Antibody variants against the sulfurtransferase TusE

The starting design is an antibody Fv modelled against the sulfurtransferase TusE from Pseudomonadota. Every structure and every effect on binding described here is computed, not measured.

Target sequence: MVIAENEGISLSPEHWEVVRFVRDFYLEFNTSPAIRMLVKAMANKFGEEKGNSRYLYRLFPKGPAKQATKIAGLPKPVKCI

Starting design: VH: QVQLVQSGAEVKKPGSSVKVSCKASGGNFRIYEISWVRQAPGQGLEYLGYILHVLGRERYNQKFKGRVTITADKSTSTAYMELSSLRSEDTAVYYCAREEEDEESGKELIYWGQGTMVTVSS VL: DVVMTQSPLSLPVTLGQPASISCRSSQSIDEKEGDNILYWFQQRPGQSPRRLIYKISNRDSGVPDRFSGSGSGTDFTLKISRVEAEDVGVYYCMQSTIDSWTFGQGTKLEIK

Folding the sequences together gives this model.
């Protein structure tokens, strides 16, 4: 396991899977996913076992969408109103 | 502003199908969800399901046992709800609605269509 | 599945008096996670539902400050501090989960 102190998280392969997924999401849709969108997109790609809030908050306790986006080096989600 | 404009009222016979459209305008539609809700006369709101077209994700209320189909046409920003094997109990106003999250303000926004009356009678 | 239970179902109120509507969820709502959202809607006669409150206690734009939402866990409340004639209608709580919406039965508010 590679230990990274950026967000106070020891980054495991499961963490990197989510971080890469968020990066891929940004490249495809030109926005970072908010939490509810991240859950749905993860569920679509990896199934309900990984596409749920309990799994994602276990990996990213301070907020999966925010932490994964920050670790991926991506801008925060763009709002549209 | 986001606006959802639905197709006009329909009168249907039992056993037939109805397809209601919901055209979205305004806002950013790169990623959007359209949910469908109905309301029988004098009754409460009842959820039918939703589509998140960009991900090919659809979910339905199991109560309708596969009678509801929700689709979307991204090129026209229009969602559709089709209800088959109609019964008199399906007489209701059908609404589309869009839920979206605004991360910066923390708002969870829901925009409603004007409703479409569907009457099922012999 | 989530069940949302409102009380009362009928609420006659004297003009200018406070009103309170209760909503109970069969599953706890953790507002920190953000994947389950508690809303309140107003539906005036003959109109589409109007959003009032999102995330338990946040008023939507243009909603008068006499409306307030509160609660946690499984128990939530919508309050109107001074009922006005325009407040007549049906009030619904709703939980938005990741793949579904669940409405309460509605509370019909009438002026006595």
């Amino acid at each position: 396991m590679v230990i990274a102190e950026n967000e106070g998280i020891s980054l495991s392969p499961e963490h990197w899977e989510v971080v890469r997924f968020v990066r891929d999401f940004y490249l495809e849709f030109n926005t970072s996913p908010a939490i509810r969108m991240l859950v749905k997109a993860m569920a679509n790609k990896f199934g309900e076992e990984k596409g749920n809030s309990r799994y994602l908050y276990r990996l990213f306790p301070k907020g999966p969408a925010k932490q994964a986006t920050k670790i991926a080096g991506l801008p925060k989600p763009v709002k549209c109103i | 502003q986001v606006q959802l404009v639905q197709s006009g009222a329909e009168v249907k016979k039992p056993g037939s199908s109805v397809k209601v459209s919901c055209k979205a305008s305004g806002g950013n539609f790169r990623i959007y969800e359209i949910s469908w809700v109905r309301q029988a006369p004098g009754q409460g709101l009842e959820y039918l399901g939703y589509i998140l077209h960009v991900l090919g994700r659809e979910r339905y209320n199991q109560k309708f046992k596969g009678r509801v189909t929700i689709t979307a046409d991204k090129s026209t920003s229009t969602a559709y709800m089709e209800l088959s094997s109609l019964r008199s109990e399906d007489t209701a106003v059908y609404y589309c609605a869009r839920e979206e999250e605004d991360e910066e303000s923390g708002k969870e926004l829901i925009y409603w269509g004007q409703g479409t009356m569907v009457t099922v009678s012999s | 599945d989530v069940v949302m239970t409102q009380s009362p179902l009928s609420l006659p109120v004297t003009l200018g008096q406070p009103a309170s509507i209760s909503c109970r969820s069969s599953q706890s709502i953790d507002e920190k996670e953000g994947d389950n959202i508690l809303y309140w809607f107003q539906q005036r006669p003959g109109q589409s539902p109007r959003r009032l409150i999102y995330k338990i206690s946040n008023r939507d734009s243009g909603v008068p400050d006499r409306f307030s939402g509160s609660g946690s866990g499984t128990d939530f409340t919508l309050k109107i501090s001074r009922v006005e004639a325009e407040d007549v209608g049906v009030y619904y709580c709703m939980q938005s989960t990741i793949d579904s919406w669940t409405f309460g039965q509605g509370t019909k508010l009438e002026i006595k």

Numbering runs sequentially along each chain, without an antibody scheme. Binder residues are marked VH or VL, and unmarked residues belong to the target.

The Fv sits over the target helix bearing R36, M37 and K40. VH E99 and VH E33 form salt bridges with R36 and K40 respectively, while VH L52 and VH L55 cover M37. CDR-H3 reaches toward P77 and K79, and CDR-L1 lies beside S53 and Y57. Each mutant is built on the running best, initially this design.

Q: VH L52, in CDR-H2, rests against M37 and K40, while VH E100, in CDR-H3, grazes C80. Is the VH L52R/E100D mutant a poorer binder than the running best?

A: No, it is predicted to be about equivalent, and it is not kept. The arginine leaves M37 and puts a positive charge near K40, and the aspartate only brushes K79. The contacts do not explain why this costs so little.

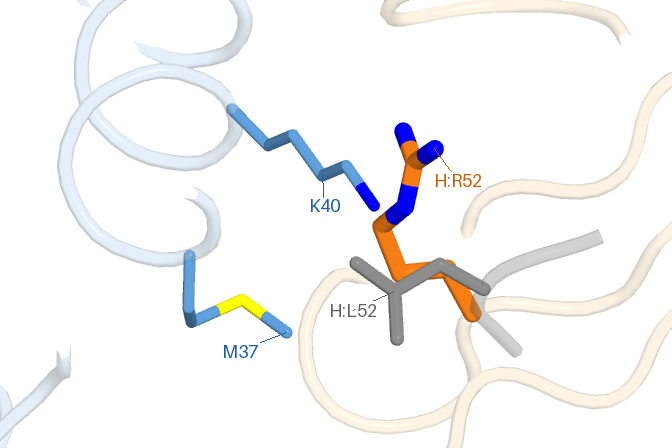
VH L52R beside M37 and K40, with the old side chain gray, the new one orange and target residues blue. In every panel, a dashed line is a polar contact in that particular model; the discussion ignores those that don't recur across predictions.

Q: VH R57, in CDR-H2, touches K40, hydrogen-bonds to N44 and pairs with E48. VH E101 meets A34, and VL I98, in CDR-L3, meets R36, V39 and K40. Is VH R57Y/E101Y with VL I98L predicted to strengthen or weaken binding?

A: Predicted to weaken it. The tyrosines rest on N44 and A34, but the arginine's polar bonds are gone. The leucine loses R36 and a backbone hydrogen bond to K40. Losses on either chain could be responsible.

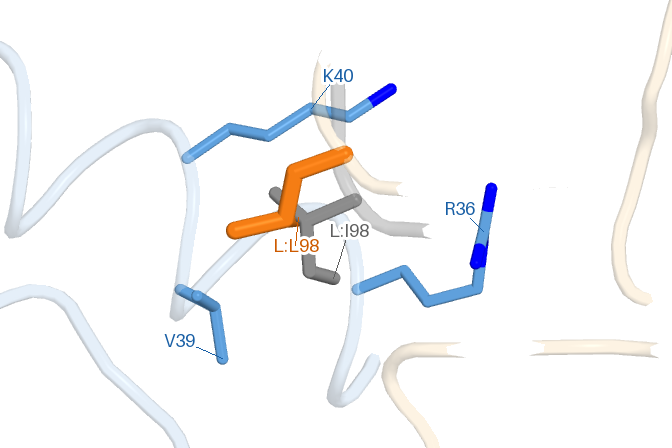
VL I98L beside R36, V39 and K40.

Q: VH L55, in CDR-H2, lies against M37, K40 and A41, while VL G34, in CDR-L1, hardly reaches R36. If the binder carried VH L55I and VL G34A, would binding get stronger?

A: Yes, it is predicted to get stronger, and both mutations carry forward. The isoleucine gives up M37, while the alanine touches I35 and makes backbone hydrogen bonds to R36 and S53. Alanine may steady a loop that glycine leaves flexible, though neither mutation is tested alone.

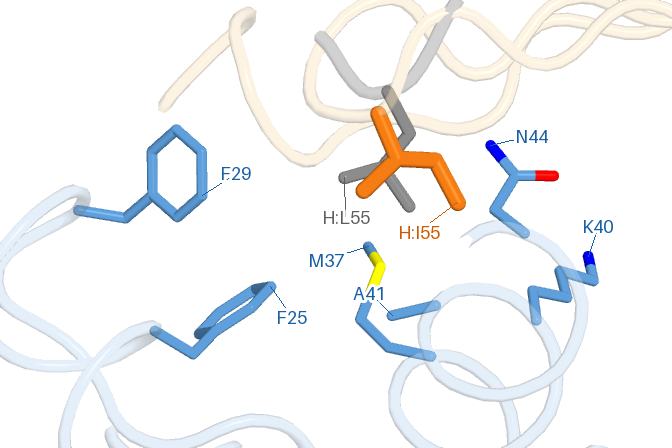
VH L55I among F25, F29, M37, K40, A41 and N44.

Q: VH Y32, in CDR-H1, skims I81, and VL S96, in CDR-L3, hydrogen-bonds to R36 through both backbone and side chain. Is binding worse or better with VH Y32I and VL S96T?

A: Neither; predicted binding is about unchanged, so the running best stays. The isoleucine has no lasting contact. Threonine loses the backbone bond but retains a hydroxyl that bonds to R36, which may be enough.

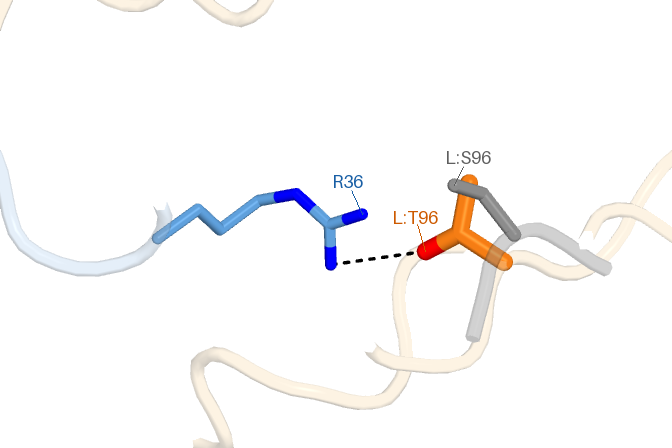
VL S96T beside R36.

Q: VH R57 now hydrogen-bonds only to N44, and VH E108, in CDR-H3, brushes R36. Is binding preserved in the VH R57T/E108S mutant?

A: No, predicted binding is reduced. Threonine still bonds to N44, and the serine finds no steady partner. Elsewhere, VH I55 loses its backbone bond to N44 and VH E103 leaves P77, so the cost may be indirect.

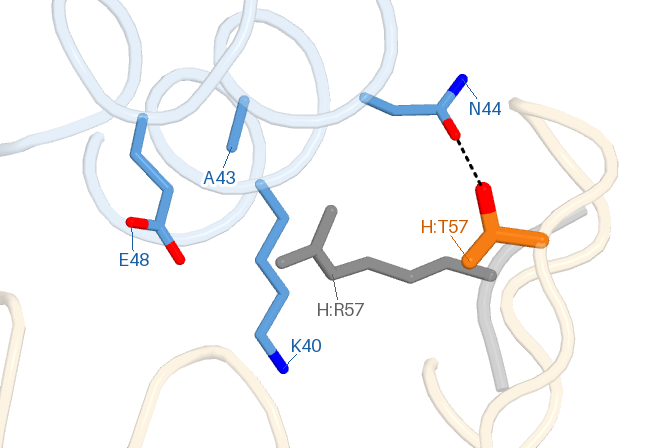
VH R57T near K40, A43, N44 and E48.

Q: VH K107, in CDR-H3, has no stable contact, and VL E33, in CDR-L1, now only grazes S53. Is the mutant with VH K107P and VL E33Y a poorer binder than the running best?

A: No, it is a better binder by prediction and becomes the running best. Proline settles against R36. Tyrosine lies along R54 and Y57, with a backbone hydrogen bond to S53. Both rings add packing where there was little, so either may contribute.

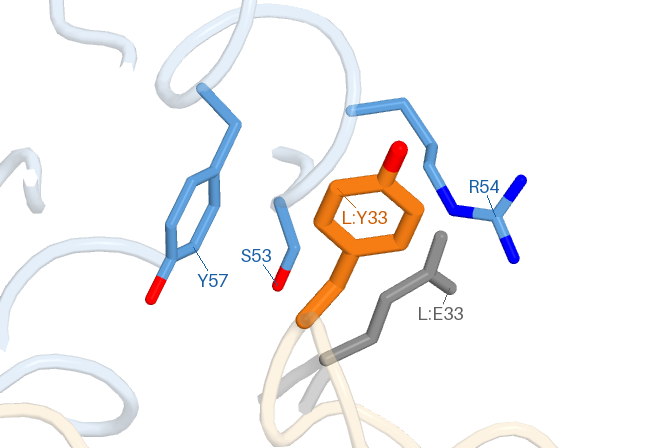
VL E33Y beside S53, R54 and Y57.

Q: VH G27, in CDR-H1, skims C80. VH E104, in CDR-H3, now lies along G63 to K66, hydrogen-bonding to Y57 and the backbone of A65 and K66. VL S96 bonds to R36. Is VH G27Q/E104S with VL S96N predicted to strengthen or weaken binding?

A: Neither; predicted binding stays about the same, and the mutant is set aside. The glutamine makes no steady contact, the serine only faint ones, and the asparagine bonds to R36. New contacts from VH Y32 to C80 and VH E103 to A65 may offset the lost glutamate.

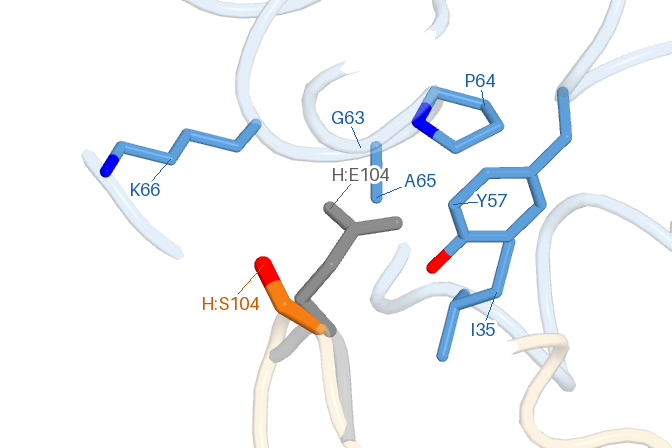
VH E104S near I35, Y57 and G63 to K66.

Q: VH R30, in CDR-H1, brushes F29, and VH R57 engages K40, N44 and E48. VL D35, in CDR-L1, touches S53 and pairs with R54. If the binder carried VH R30D/R57T and VL D35I, would binding get stronger?

A: No, it is expected to weaken instead. The new aspartate meets F29 and the isoleucine's backbone bonds to R36, but the threonine scarcely reaches N44. Losing the salt bridges to E48 and R54 is a plausible cause.

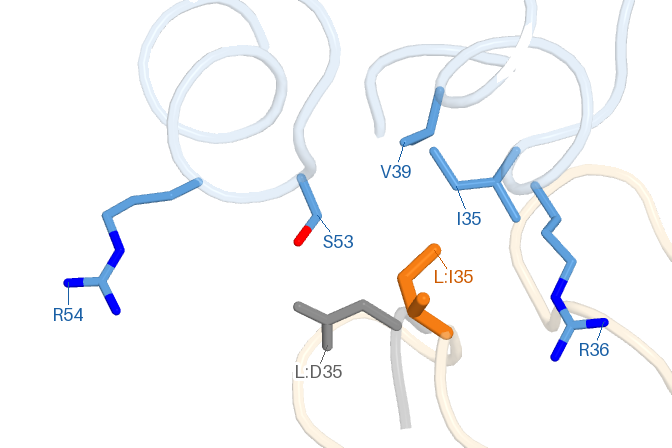
VL D35I among I35, R36, V39, S53 and R54.

Q: VH Y50, in CDR-H2, leans on K40, and VL Y33 on R54 and Y57. VL D99, in CDR-L3, sits near the similarly charged E48. Is binding worse or better with VH Y50Q and VL Y33M/D99Q?

A: Worse, as modelled. VL Q99 gains a hydrogen bond to E48, but VH Q50 loses touch with the target, and the methionine meets S53 and Y57 without R54. The lost aromatic packing may outweigh the relief from repulsion.

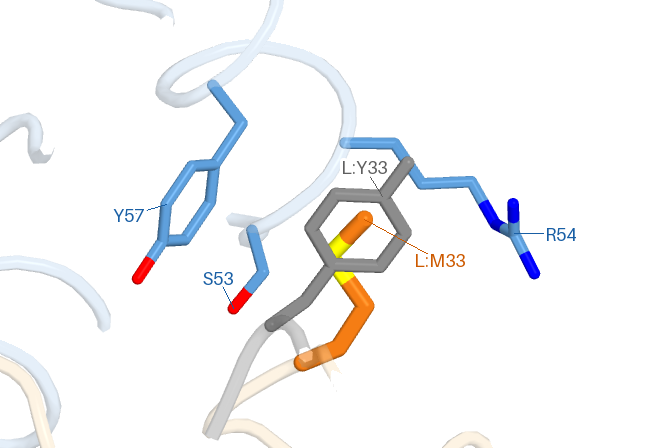
VL Y33M beside S53, R54 and Y57.

Q: VH I55 rests on K40 and A41. In CDR-H3, VH D102 pairs with K79, and VH L109 has no steady partner. Is binding preserved in the VH I55L/D102F/L109Y mutant?

A: Preserved and improved, by prediction, and all three mutations carry forward. Leucine, the starting residue, adds F21 and M37. Phenylalanine spreads over P77, V78 and K79, while tyrosine just brushes K79 and C80. CDR-H1 also gains contacts with F25, E28 and F29. Broader nonpolar packing probably helps, though no one mutation can take the credit.

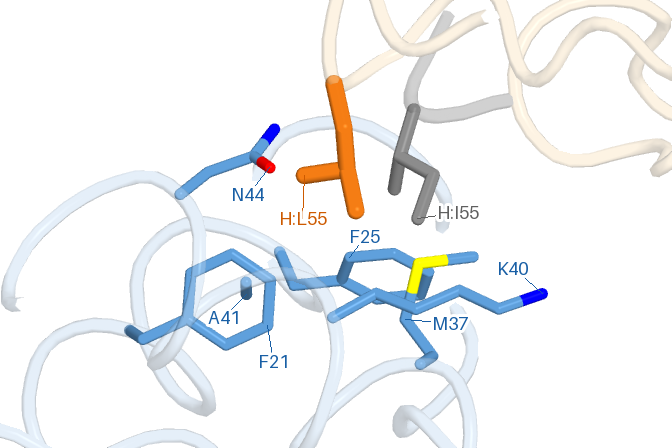
VH I55L among F21, F25, M37, K40, A41 and N44.

Q: VH I31, in CDR-H1, nestles against F25 and F29. VL Y33 covers S53, R54 and Y57, and the backbone of VL A34 bonds to R36. Is the mutant with VH I31Q and VL Y33I/A34W a poorer binder than the running best?

A: Yes, it is predicted to be poorer. Tryptophan adds packing against I35, R36 and Y57, but glutamine shifts to T31 and M37, and the new isoleucine keeps only S53. Withdrawing from the two phenylalanines and R54 may cost more than the tryptophan supplies.

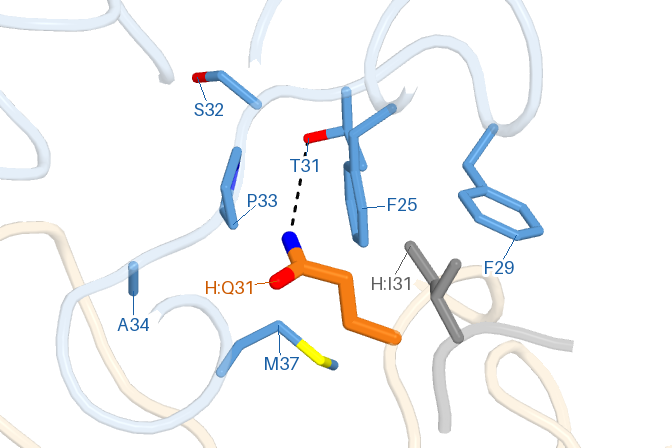
VH I31Q near F25, F29, T31 and M37.

Q: VH N28, in CDR-H1, touches F29. VH E103, in CDR-H3, lies against K66 and P77 and shares a backbone hydrogen bond with I35. Is VH N28T/E103D predicted to strengthen or weaken binding?

A: Predicted to weaken it. Threonine loses F29, and aspartate keeps only the I35 bond. Aspartate has the same charge as glutamate but is one carbon shorter, perhaps too short to span K66 and P77.

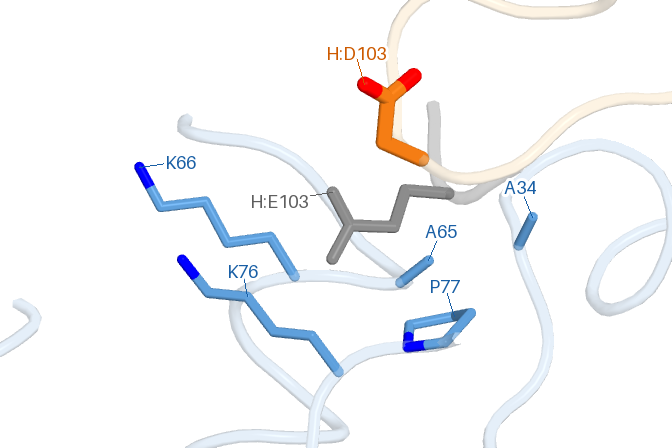
VH E103D among A34, A65, K66, K76 and P77.

Q: VH R57 lies along K40 and hydrogen-bonds to N44, while VL D35 now bonds to S53. If the binder carried VH R57M and VL D35T, would binding get stronger?

A: No, computed binding weakens instead. Methionine keeps the K40 contact without the N44 bond, and threonine merely grazes R36. The missing hydrogen bonds may matter, as may the looser hold of VH L55 on F21 and N44.

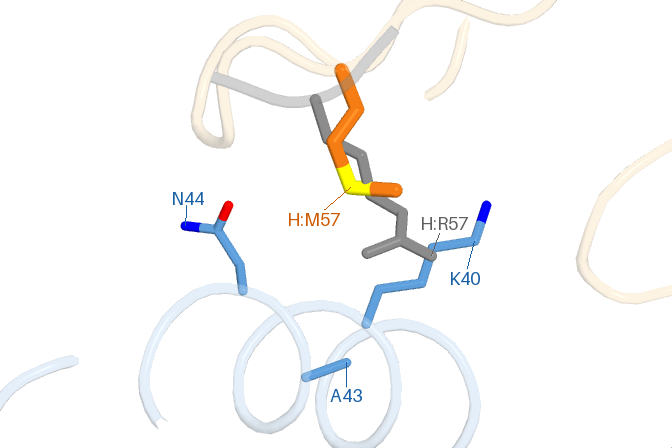
VH R57M beside K40, A43 and N44.

Q: In CDR-H2, VH Y50 now skims K40, VH V54 meets F29 and M37, and VH L55 contacts F21, M37, K40 and A41. Is binding worse or better with VH Y50D/V54M/L55M?

A: Far worse, by prediction. The aspartate has no lasting contact. VH M54 adds F25, but VH M55, though touching N44, loses F21, M37 and the backbone bond to N44. Adjacent flexible methionines may fit this patch poorly, but the contacts do not fully explain so large a drop.

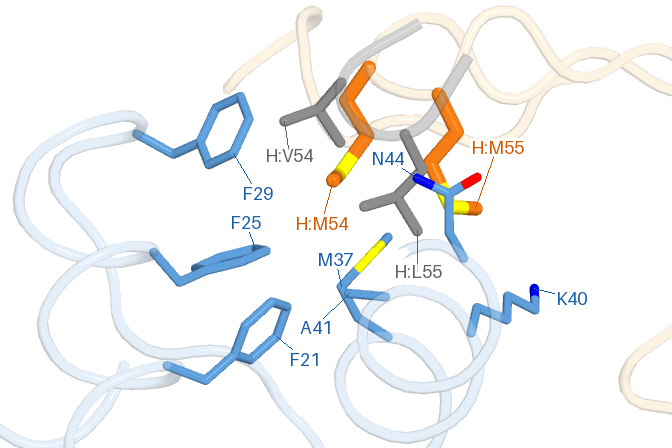
VH V54M/L55M among F21, F25, F29, M37, K40, A41 and N44.

Q: VH Y50 grazes K40, and VH L55 reaches F21 and M37. VH E101, in CDR-H3, touches A34 and R36 and hydrogen-bonds to the backbone of R36 and M37. Is binding preserved in the VH Y50W/L55I/E101L mutant?

A: No, modelled binding is reduced. Tryptophan leans on K40, but isoleucine again misses F21 and M37. VH L101 meets M37 and K40 and shares a backbone bond with A34, yet its side chain cannot accept hydrogen bonds as glutamate does. VH E99 also loses its salt bridge to R36. Both polar and packing losses probably count.

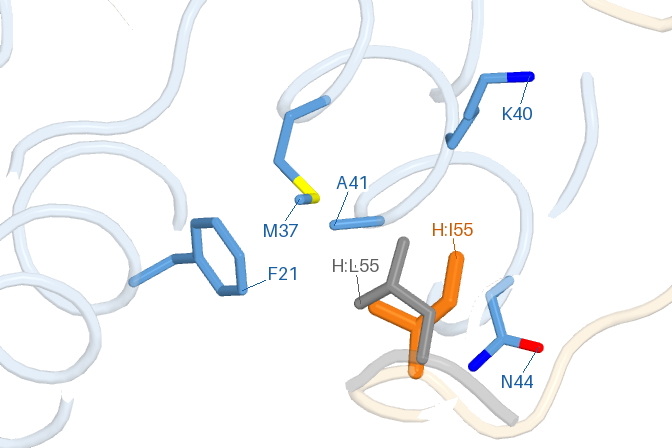
VH L55I beside F21, M37, K40, A41 and N44.

Q: VH E103 spans K66 and P77 and bonds to I35, while the backbone of VL A34 bonds to R36. Is the mutant with VH E103D and VL A34D a poorer binder than the running best?

A: Yes, a poorer binder is predicted. VH D103 keeps only P77, VL D34 bonds to Y57 in place of R36, and the salt bridge from VH E99 to R36 disappears. Shorter reach in CDR-H3 and disruption around R36 are both plausible causes.

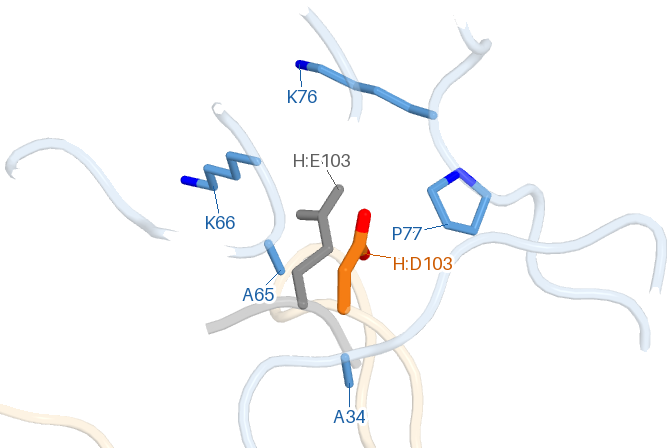
VH E103D near A34, A65, K66, K76 and P77.

The best design overall carries VH D102F/K107P/L109Y and VL E33Y/G34A, with VH L55 as at the start. It is predicted to bind far better than the starting design, and its interface is modelled with confidence.

Final design: VH: QVQLVQSGAEVKKPGSSVKVSCKASGGNFRIYEISWVRQAPGQGLEYLGYILHVLGRERYNQKFKGRVTITADKSTSTAYMELSSLRSEDTAVYYCAREEEFEESGPEYIYWGQGTMVTVSS VL: DVVMTQSPLSLPVTLGQPASISCRSSQSIDEKYADNILYWFQQRPGQSPRRLIYKISNRDSGVPDRFSGSGSGTDFTLKISRVEAEDVGVYYCMQSTIDSWTFGQGTKLEIK

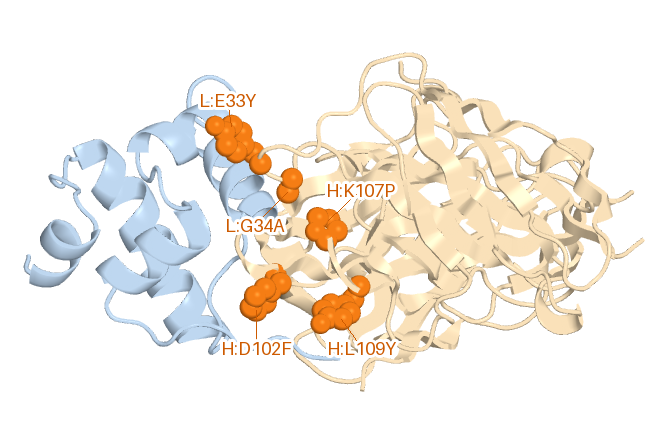
The whole final complex, with the target pale blue, the binder pale orange and side chains that differ from the start as orange spheres.

Q: What does this target want from a binder?

A: The predictions favor polar partners around R36 and K40, flanked by nonpolar packing. VH E99 and VH E33 supply the salt bridges, VH E101 bonds to the helix backbone, and VL A34, VL S96 and VL T97 hydrogen-bond to R36. The patch of F21, F25, F29 and M37 suits the branched aliphatic side chains of VH I31, VH V54 and VH L55. Rings are favored at VH F102 against P77 to K79, VL Y33 against R54 and Y57, and VH P107 against R36. Long polar side chains suit VH R57 beside N44 and VH E103 between K66 and P77.

Mutations always come in groups here, so single positions are judged by inference. Still, every mutant that replaces VH R57, VH Y50, VH E101 or VL D35, shortens VH E103, or removes VL Y33 or VL A34 is predicted to bind worse, making those the changes to avoid. VH L52, VH E104 and VL S96 appear more tolerant of the substitutions tried.